# Reading side-chain edits in a minibinder for an Arc family protein

The target is an Arc family DNA-binding protein, or possibly one domain of it.

Target sequence: MAETKNVTLRLPLDLAEWLTSNGESVNQAVISCAETMRRIRSVSTGELKGVFTENEWKFFADSLNGTVVNELFRCNVSALVAHCEDAERYDGAASKWGVDIVVLCEKIKSLKGANIDALYTRVESFWANLDNIDEWAKF

The starting binder is a helical miniprotein of 81 residues.

Starting sequence: SGLISLLAREFLKSVGFSEEEIDRRLRAIADAKSLEEARKLAPRFYRDFKKKMGDSASPDIRHLVFQYLSNILYETEKRLQ

Predicted complex (target, then binder):
Amino acid sequence: MAETKNVTLRLPLDLAEWLTSNGESVNQAVISCAETMRRIRSVSTGELKGVFTENEWKFFADSLNGTVVNELFRCNVSALVAHCEDAERYDGAASKWGVDIVVLCEKIKSLKGANIDALYTRVESFWANLDNIDEWAKF
Amino acid sequence: SGLISLLAREFLKSVGFSEEEIDRRLRAIADAKSLEEARKLAPRFYRDFKKKMGDSASPDIRHLVFQYLSNILYETEKRLQ
């Protein structure tokens, strides 16, 4: 178990009221936010470079971008794989980009550690680089 | 999480989006009639937020807003699929 330390916080009143409006304690809410920020802040994308092809990146951006972010935030790799398989099964979405869905899904299943968070961060950078999608995908 | 969503709305207001503009843009994403439309609207809103925020904002604040908009897009993707 992790050690704990008592800390006193002063919060703007409207933020404090808002933080507890969904039933979370202030303590739970602050811990969840801080842990999320700490995890994402330390992400390096370098080891993810070259793992996915240009067309696999375009498939993520075109067909699954909200899903990629959300399922990886939840650490739910199997659900992301299922979404990718469904996108191909029902819409041919991977085939549209010349992506082999079996190869792609095996790559996703093999993601570990910071590479899971790096995929999350890659989609954030897609949103930041909307005018340069082709260059974004060359990662 | 619900906390990330609540904080993200406050950060959107802090860079100059009115409550009305935030609600209008979020509704447009949530009520989109196609995946193509939703996947343009959500990243565009995020880009506009980054432009108003400038270079001085913490990466952590940026990621909170990103997560919020991404979750709305995700729920819309589920509805349209």

The site is mostly helical and includes the target's Trp18, Cys33, Ile40, Gly66, Tyr120, Glu124 and Trp127. All structures and binding effects here are computed, and none is measured.

Each variant is made from, and compared with, the best design so far, called the parent. Edited residues always belong to the binder, and the residues they contact belong to the target.

## 1. Ser70Val and Leu73Val

Q: On binder helix 4, Ser70 touches target Val69, while Leu73 rests against Gly66 and Trp127. What do Ser70Val and Leu73Val do?

A: The pair is expected to reduce affinity greatly, and no reliable pose emerges. Valine favors helices less than leucine and may not reach Trp127, though either edit could be responsible.

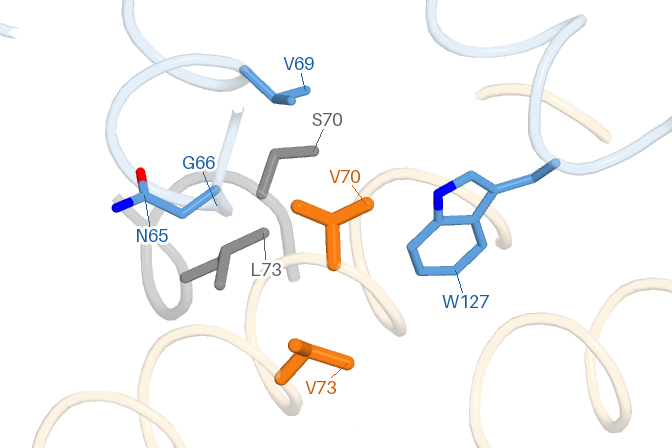
Ser70Val and Leu73Val near target Gly66, Val69 and Trp127, with old side chains gray, new ones orange and target residues blue. In every panel, a dashed line is a polar contact in that particular model; only those that persist from model to model count as bonds in the text.

## 2. Phe66Val

Q: Binder Phe66 sits among target Val69, Tyr120, Val123, Glu124 and Trp127. How does Phe66Val fare?

A: This edit alone is expected to reduce affinity sharply, leaving the binder's placement uncertain. Valine is hydrophobic too, but probably too small to fill the ring's pocket.

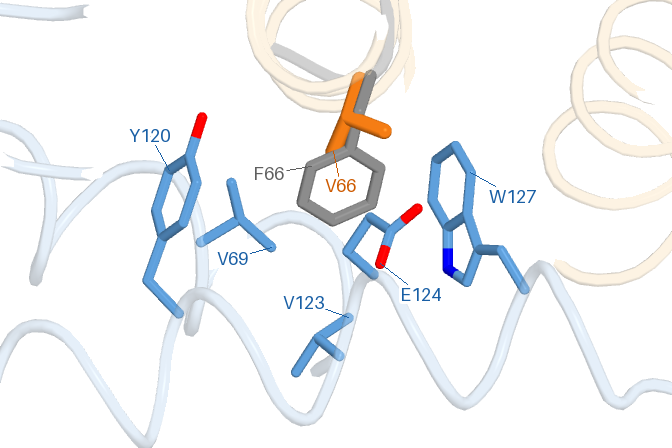
Phe66Val overlaid on the parent's pose, among target Val69, Tyr120 and Trp127.

## 3. Gln67Pro

Q: Binder Gln67 lies against target Phe73 and hydrogen-bonds to Tyr120. What follows from Gln67Pro?

A: A large reduction in affinity is expected, with no dependable pose. Proline cannot make that side-chain hydrogen bond and probably distorts helix 4.

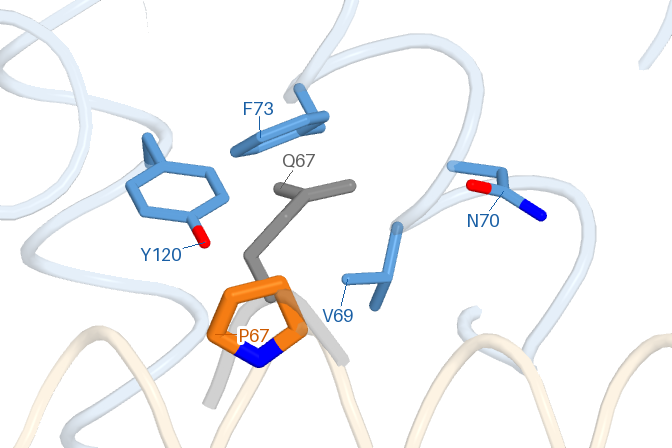
Gln67Pro beside target Phe73 and Tyr120.

## 4. Leu3Phe and Phe66Met

Q: Leu3, on binder helix 1, touches target Leu19, Ala29 and Cys33, while Phe66 occupies its pocket beside Trp127. What about Leu3Phe with Phe66Met?

A: Together they are expected to reduce affinity severely, and the pose becomes uncertain. Flexible methionine may replace a flat ring poorly, but this variant cannot separate the edits.

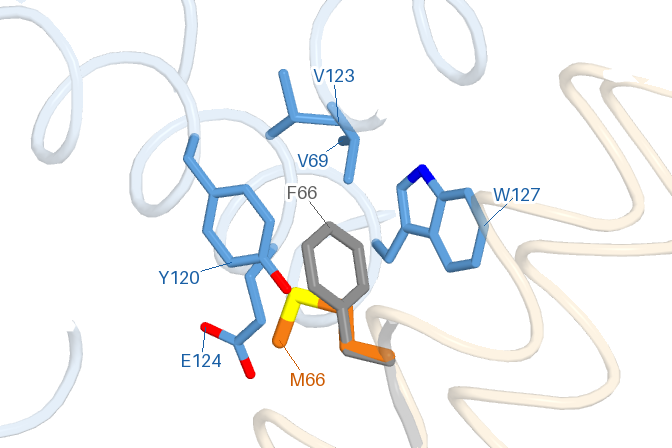
Phe66Met overlaid on the parent's pose, near target Tyr120, Val123 and Trp127.

## 5. Gln67Val and Ser70Met

Q: Gln67 contacts target Phe73 and Tyr120, and Ser70 contacts Val69. How do Gln67Val and Ser70Met compare?

A: Expected affinity is much reduced, without a trustworthy pose. Valine cannot hydrogen-bond to Tyr120, and methionine may crowd a space that holds serine.

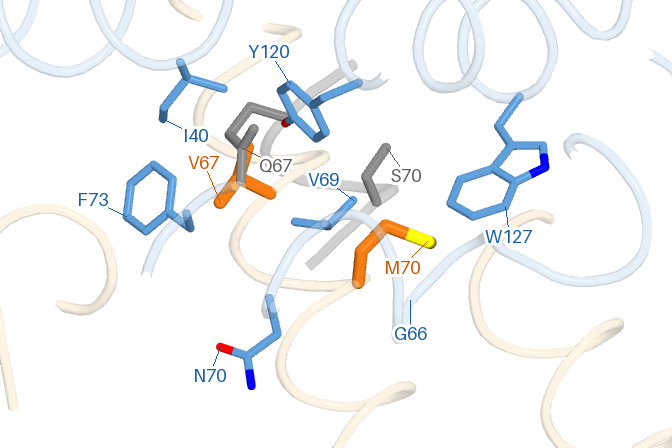
Gln67Val and Ser70Met near target Val69, Phe73 and Tyr120.

## 6. Gly2Pro, Pro59Glu and His63Met

Q: Binder Gly2 and Pro59 have no lasting contacts, while His63, on helix 4, touches target Ile40 and Glu124. What comes of Gly2Pro, Pro59Glu and His63Met?

A: The trio is expected to enhance affinity and becomes the parent. Pro2 meets target Trp18, Glu59 hydrogen-bonds to Ser42, and Met63 adds Ser42 and Tyr120 to histidine's partners. Binder Ser70 also gains Trp127. Fuller packing may explain the gain, but no edit can claim it alone.

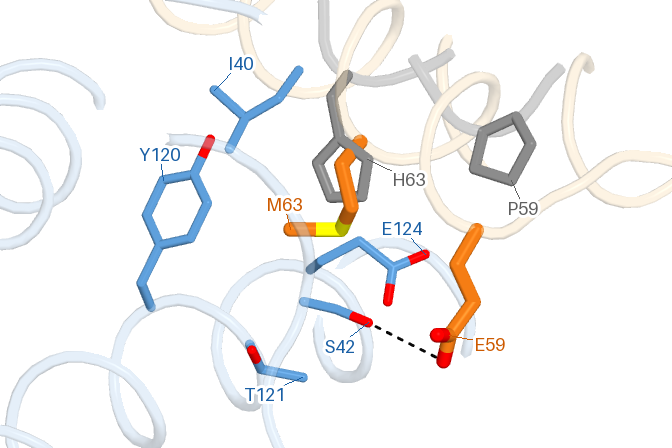
His63Met and Pro59Glu near target Ile40, Ser42, Tyr120 and Glu124.

## 7. Ile4Tyr, Leu7Trp and Ala42Phe

Q: On helix 1, Ile4 touches target Cys33 and Thr36, and Leu7 grazes Cys33. Ala42, on helix 3, meets Trp127. What happens with Ile4Tyr, Leu7Trp and Ala42Phe?

A: They are expected to reduce affinity heavily, and no clear pose remains. One or more of the rings may be too bulky.

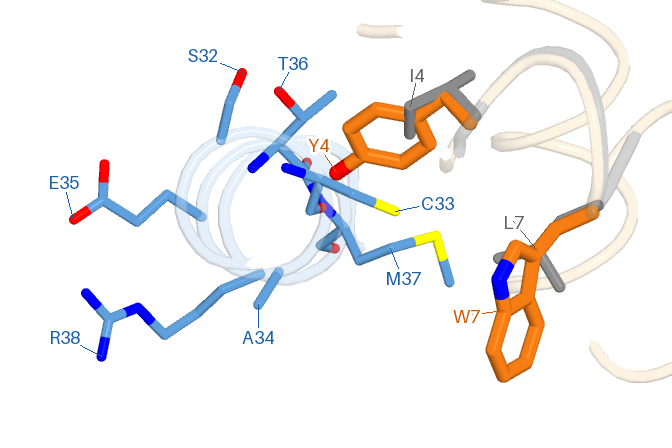
Ile4Tyr and Leu7Trp overlaid on the parent's pose, near target Cys33, Thr36 and Met37.

## 8. Asn71Leu

Q: Asn71, on binder helix 4, only brushes target Asn70. What does Asn71Leu do?

A: It is expected to reduce affinity greatly, leaving the pose unresolved. So light a contact hardly explains this, although the two asparagines hydrogen-bond in the starting design, which leucine cannot do.

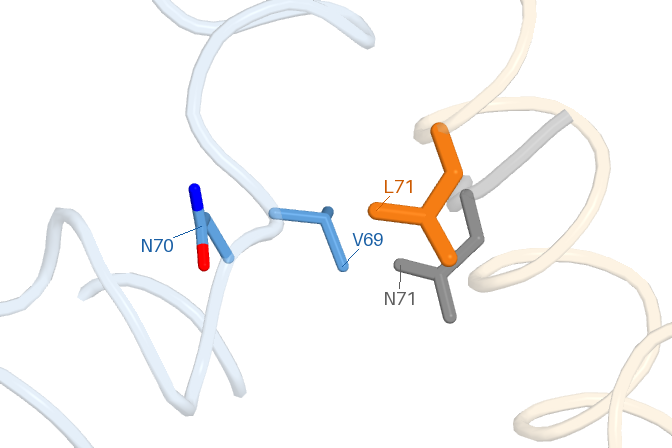
Asn71Leu beside target Val69 and Asn70.

## 9. Leu3Phe and Lys50Arg

Q: Leu3 now touches target Val30 and Cys33, while Lys50, on helix 3, grazes Glu124 and Ala128. How do Leu3Phe and Lys50Arg fare?

A: Enhanced affinity is expected, and both edits carry forward. Phe3 lies against target Trp18, Leu19 and Cys33, while Arg50 forms a salt bridge with Glu124 and rests on Ala128. Either could help. Since Phe3 is accommodated here, Phe66Met becomes the likelier cause of variant 4's loss.

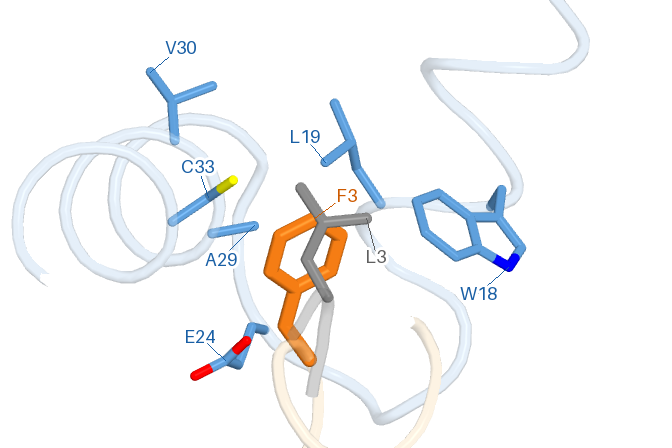
Leu3Phe among target Trp18, Leu19, Val30 and Cys33.

## 10. Pro43Val, Asn71His and Glu77Leu

Q: Pro43, on helix 3, touches target Trp127 and Leu130, and Asn71 brushes Asn70. Glu77, on helix 4, hydrogen-bonds to Thr67 and the backbone of Gly66 and Thr67. What follows from Pro43Val, Asn71His and Glu77Leu?

A: The set is expected to reduce affinity steeply, with no reliable placement. Leucine cannot keep glutamate's hydrogen bonds, though the other edits may contribute.

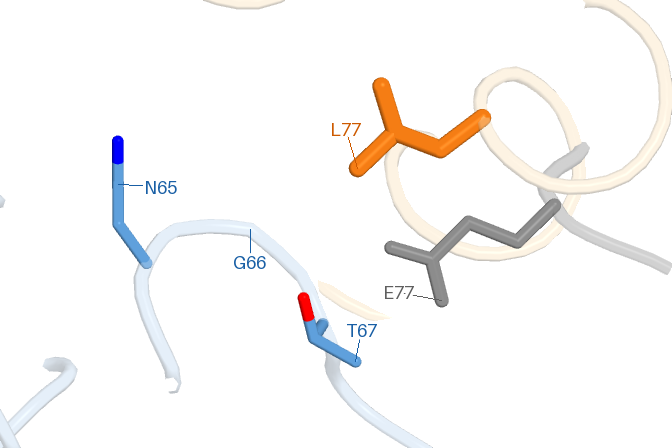
Glu77Leu beside target Asn65, Gly66 and Thr67.

## 11. Ser1Asp and Arg50Tyr

Q: Ser1, at the binder's tip, hydrogen-bonds to target Ser32, and Arg50 pairs with Glu124 beside Ala128. What do Ser1Asp and Arg50Tyr bring?

A: They are expected to reduce affinity. Asp1 merely skims Ser32 and Thr36, while Tyr50 keeps only Ala128. The lost hydrogen bond and salt bridge are both plausible causes.

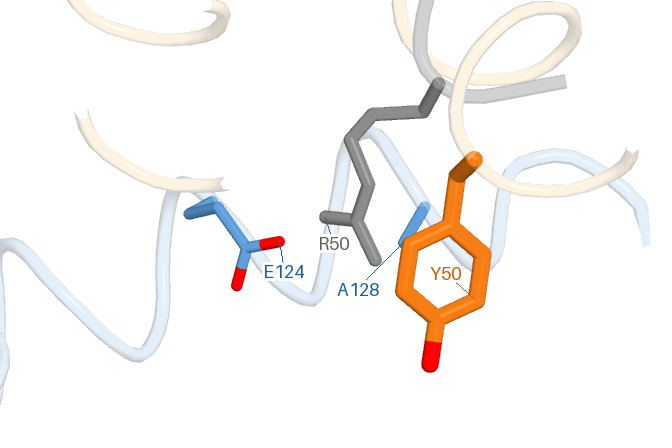
Arg50Tyr near target Glu124 and Ala128.

## 12. Leu69Val and Glu77Asp

Q: Leu69, on helix 4, lightly touches target Trp127, while Glu77 hydrogen-bonds to Gly66 and Thr67. What about Leu69Val with Glu77Asp?

A: Affinity is expected to be greatly reduced, and the pose is uncertain. Aspartate keeps the charge but may fall short of the target backbone. Valine could also unsettle the helix.

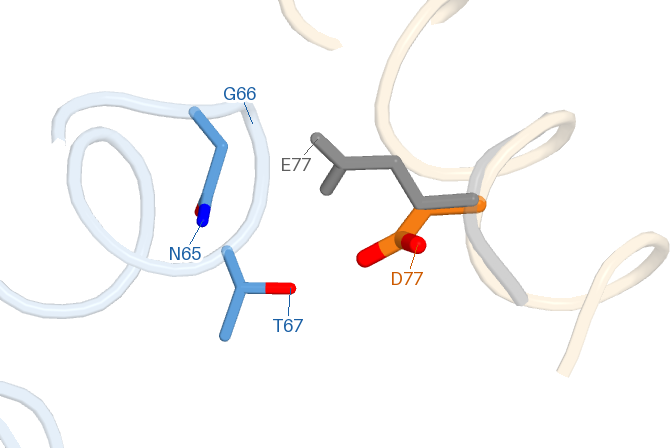
Glu77Asp overlaid on the parent's pose, beside target Gly66 and Thr67.

## 13. Met63Arg

Q: Met63 nestles among target Ile40, Ser42, Tyr120 and Glu124. How does Met63Arg compare?

A: It is expected to reduce affinity. Arg63 hydrogen-bonds to Thr121 and the Arg41 backbone but loses Ser42 and Glu124, and binder Ser70 loses Trp127. Snug, uncharged packing apparently matters more here than added hydrogen bonds.

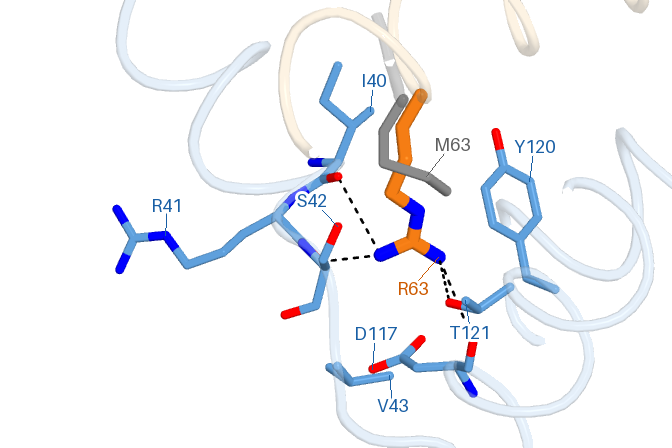
Met63Arg among target Ile40, Arg41, Tyr120 and Thr121.

## 14. Tyr46Leu and Glu59Thr

Q: Tyr46, on helix 3, hydrogen-bonds to target Glu124 and lies against Trp127 and Ala128. Glu59 hydrogen-bonds to Ser42. What comes of Tyr46Leu and Glu59Thr?

A: A major reduction in affinity is expected, with no settled pose. Leucine lacks tyrosine's ring and hydroxyl, and threonine may not reach Ser42.

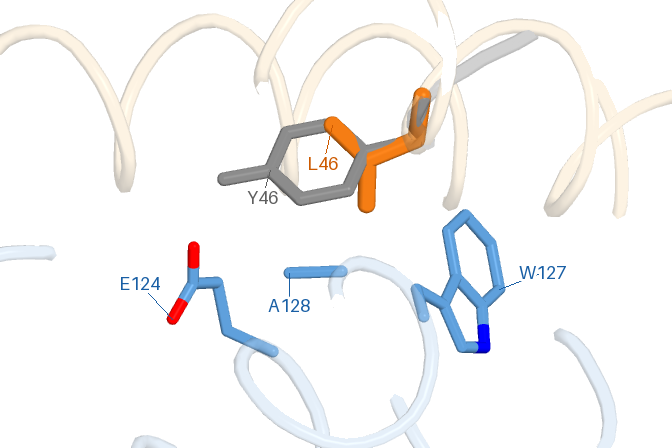
Tyr46Leu overlaid on the parent's pose, near target Glu124, Trp127 and Ala128.

## 15. Glu10Asp and Leu64Ile

Q: Glu10, on helix 1, grazes target Trp18, while Leu64, on helix 4, touches Ile40. What do Glu10Asp and Leu64Ile do?

A: Expected affinity is essentially unchanged, so the parent stays. Asp10 has no lasting contact, and Ile64 keeps Ile40. These conservative edits seem to give up little.

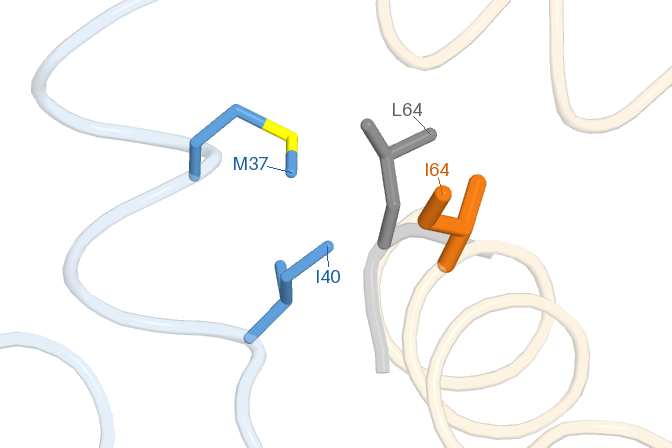
Leu64Ile near target Met37 and Ile40.

## 16. Gln67His

Q: Gln67 still touches target Phe73 and hydrogen-bonds to Tyr120. How does Gln67His fare?

A: This single edit is expected to enhance affinity, giving a new parent. His67 keeps both partners and adds Ile40. Binder Leu64 shifts from Ile40 to Met37, Ile4 also reaches Met37, and Pro2 regains Trp18. Unlike proline or valine, histidine can preserve the hydrogen bond, and its ring probably packs better than glutamine.

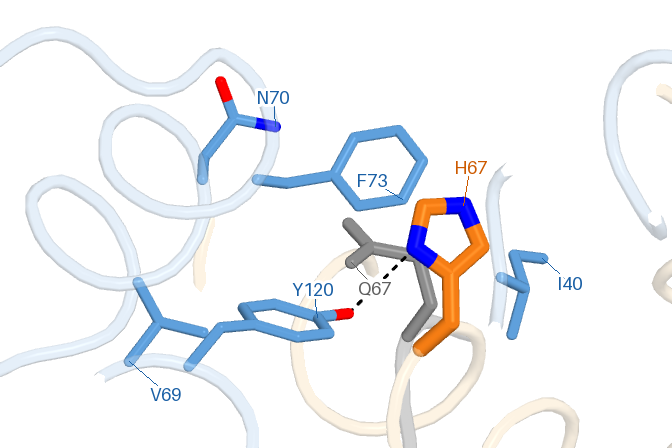
Gln67His among target Ile40, Phe73 and Tyr120.

## 17. Tyr46Leu, Glu59Ala and Asp60Glu

Q: Tyr46 contacts target Glu124, Trp127 and Ala128, Glu59 touches Ser42, and Asp60 brushes Ile40. What happens with Tyr46Leu, Glu59Ala and Asp60Glu?

A: The combination is expected to reduce affinity sharply, leaving no dependable pose. Like variant 14, it removes both Tyr46 and Glu59, so their roles remain entangled.

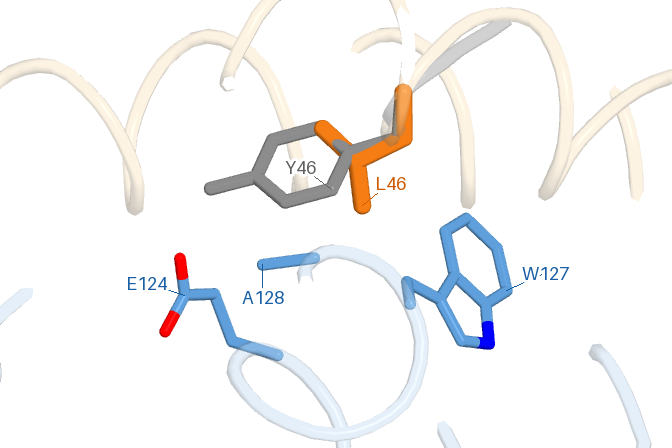
Tyr46Leu overlaid on the parent's pose, beside target Glu124 and Trp127.

## 18. Arg50Trp, Glu59Arg and Tyr74Glu

Q: Arg50 pairs with target Glu124, Glu59 touches Ser42, and Tyr74, on helix 4, covers Gly66, Thr67 and Asn70. What follows from Arg50Trp, Glu59Arg and Tyr74Glu?

A: They are expected to reduce affinity drastically, and placement is uncertain. Removing the salt bridge, losing tyrosine's ring or putting positive charge near target Arg41 could each contribute.

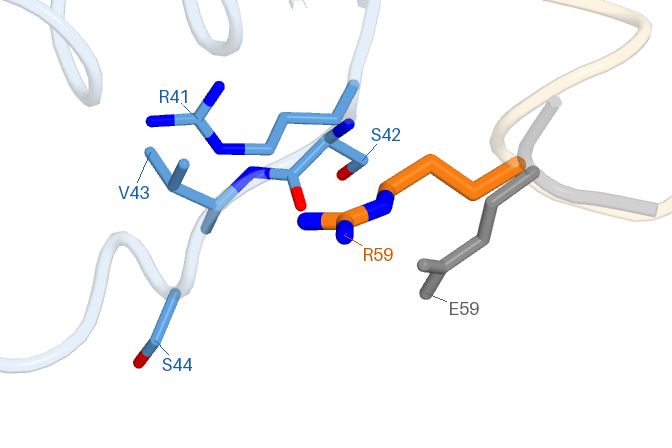
Glu59Arg overlaid on the parent's pose, near target Arg41 and Ser42.

## What the predictions favor

Variant 16 is the best overall, carrying Gly2Pro, Leu3Phe, Lys50Arg, Pro59Glu, His63Met and Gln67His. Its interface is modelled with confidence, and its expected affinity is far above the starting design's.

Final sequence: SPFISLLAREFLKSVGFSEEEIDRRLRAIADAKSLEEARKLAPRFYRDFRKKMGDSASEDIRMLVFHYLSNILYETEKRLQ

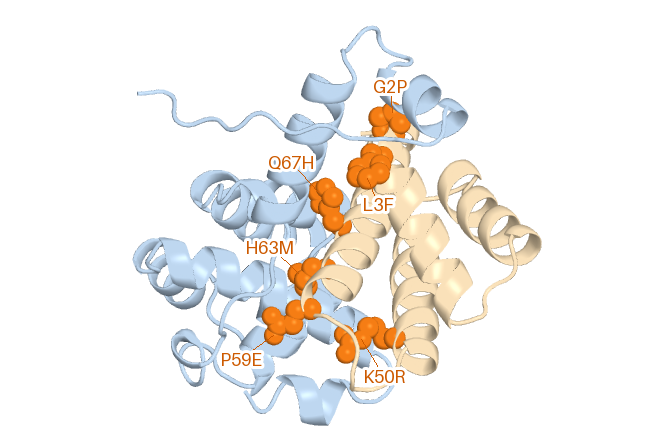
The final complex, with the target pale blue, the binder pale orange and side chains that differ from the start as orange spheres.

Binder helix 4 carries the core of the interface, and single edits give the clearest guidance there. The predictions favor a large ring at 66 beside target Trp127, uncharged methionine at 63 against Ile40 and Tyr120, a hydrogen-bonding ring at 67, and asparagine over leucine at 71.

Combined edits give weaker support for small Ser70, full-length Leu73 and Glu77, and Glu59 beside target Ser42. They also favor Tyr46 and Arg50 facing target Glu124, and Pro2 and Phe3 on the hydrophobic patch around target Trp18 and Cys33.

The predictions argue against shrinking Phe66, putting proline at 67 or arginine at 63, adding several bulky rings at once, and giving up the polar contacts to target Thr67, Tyr120 and Glu124.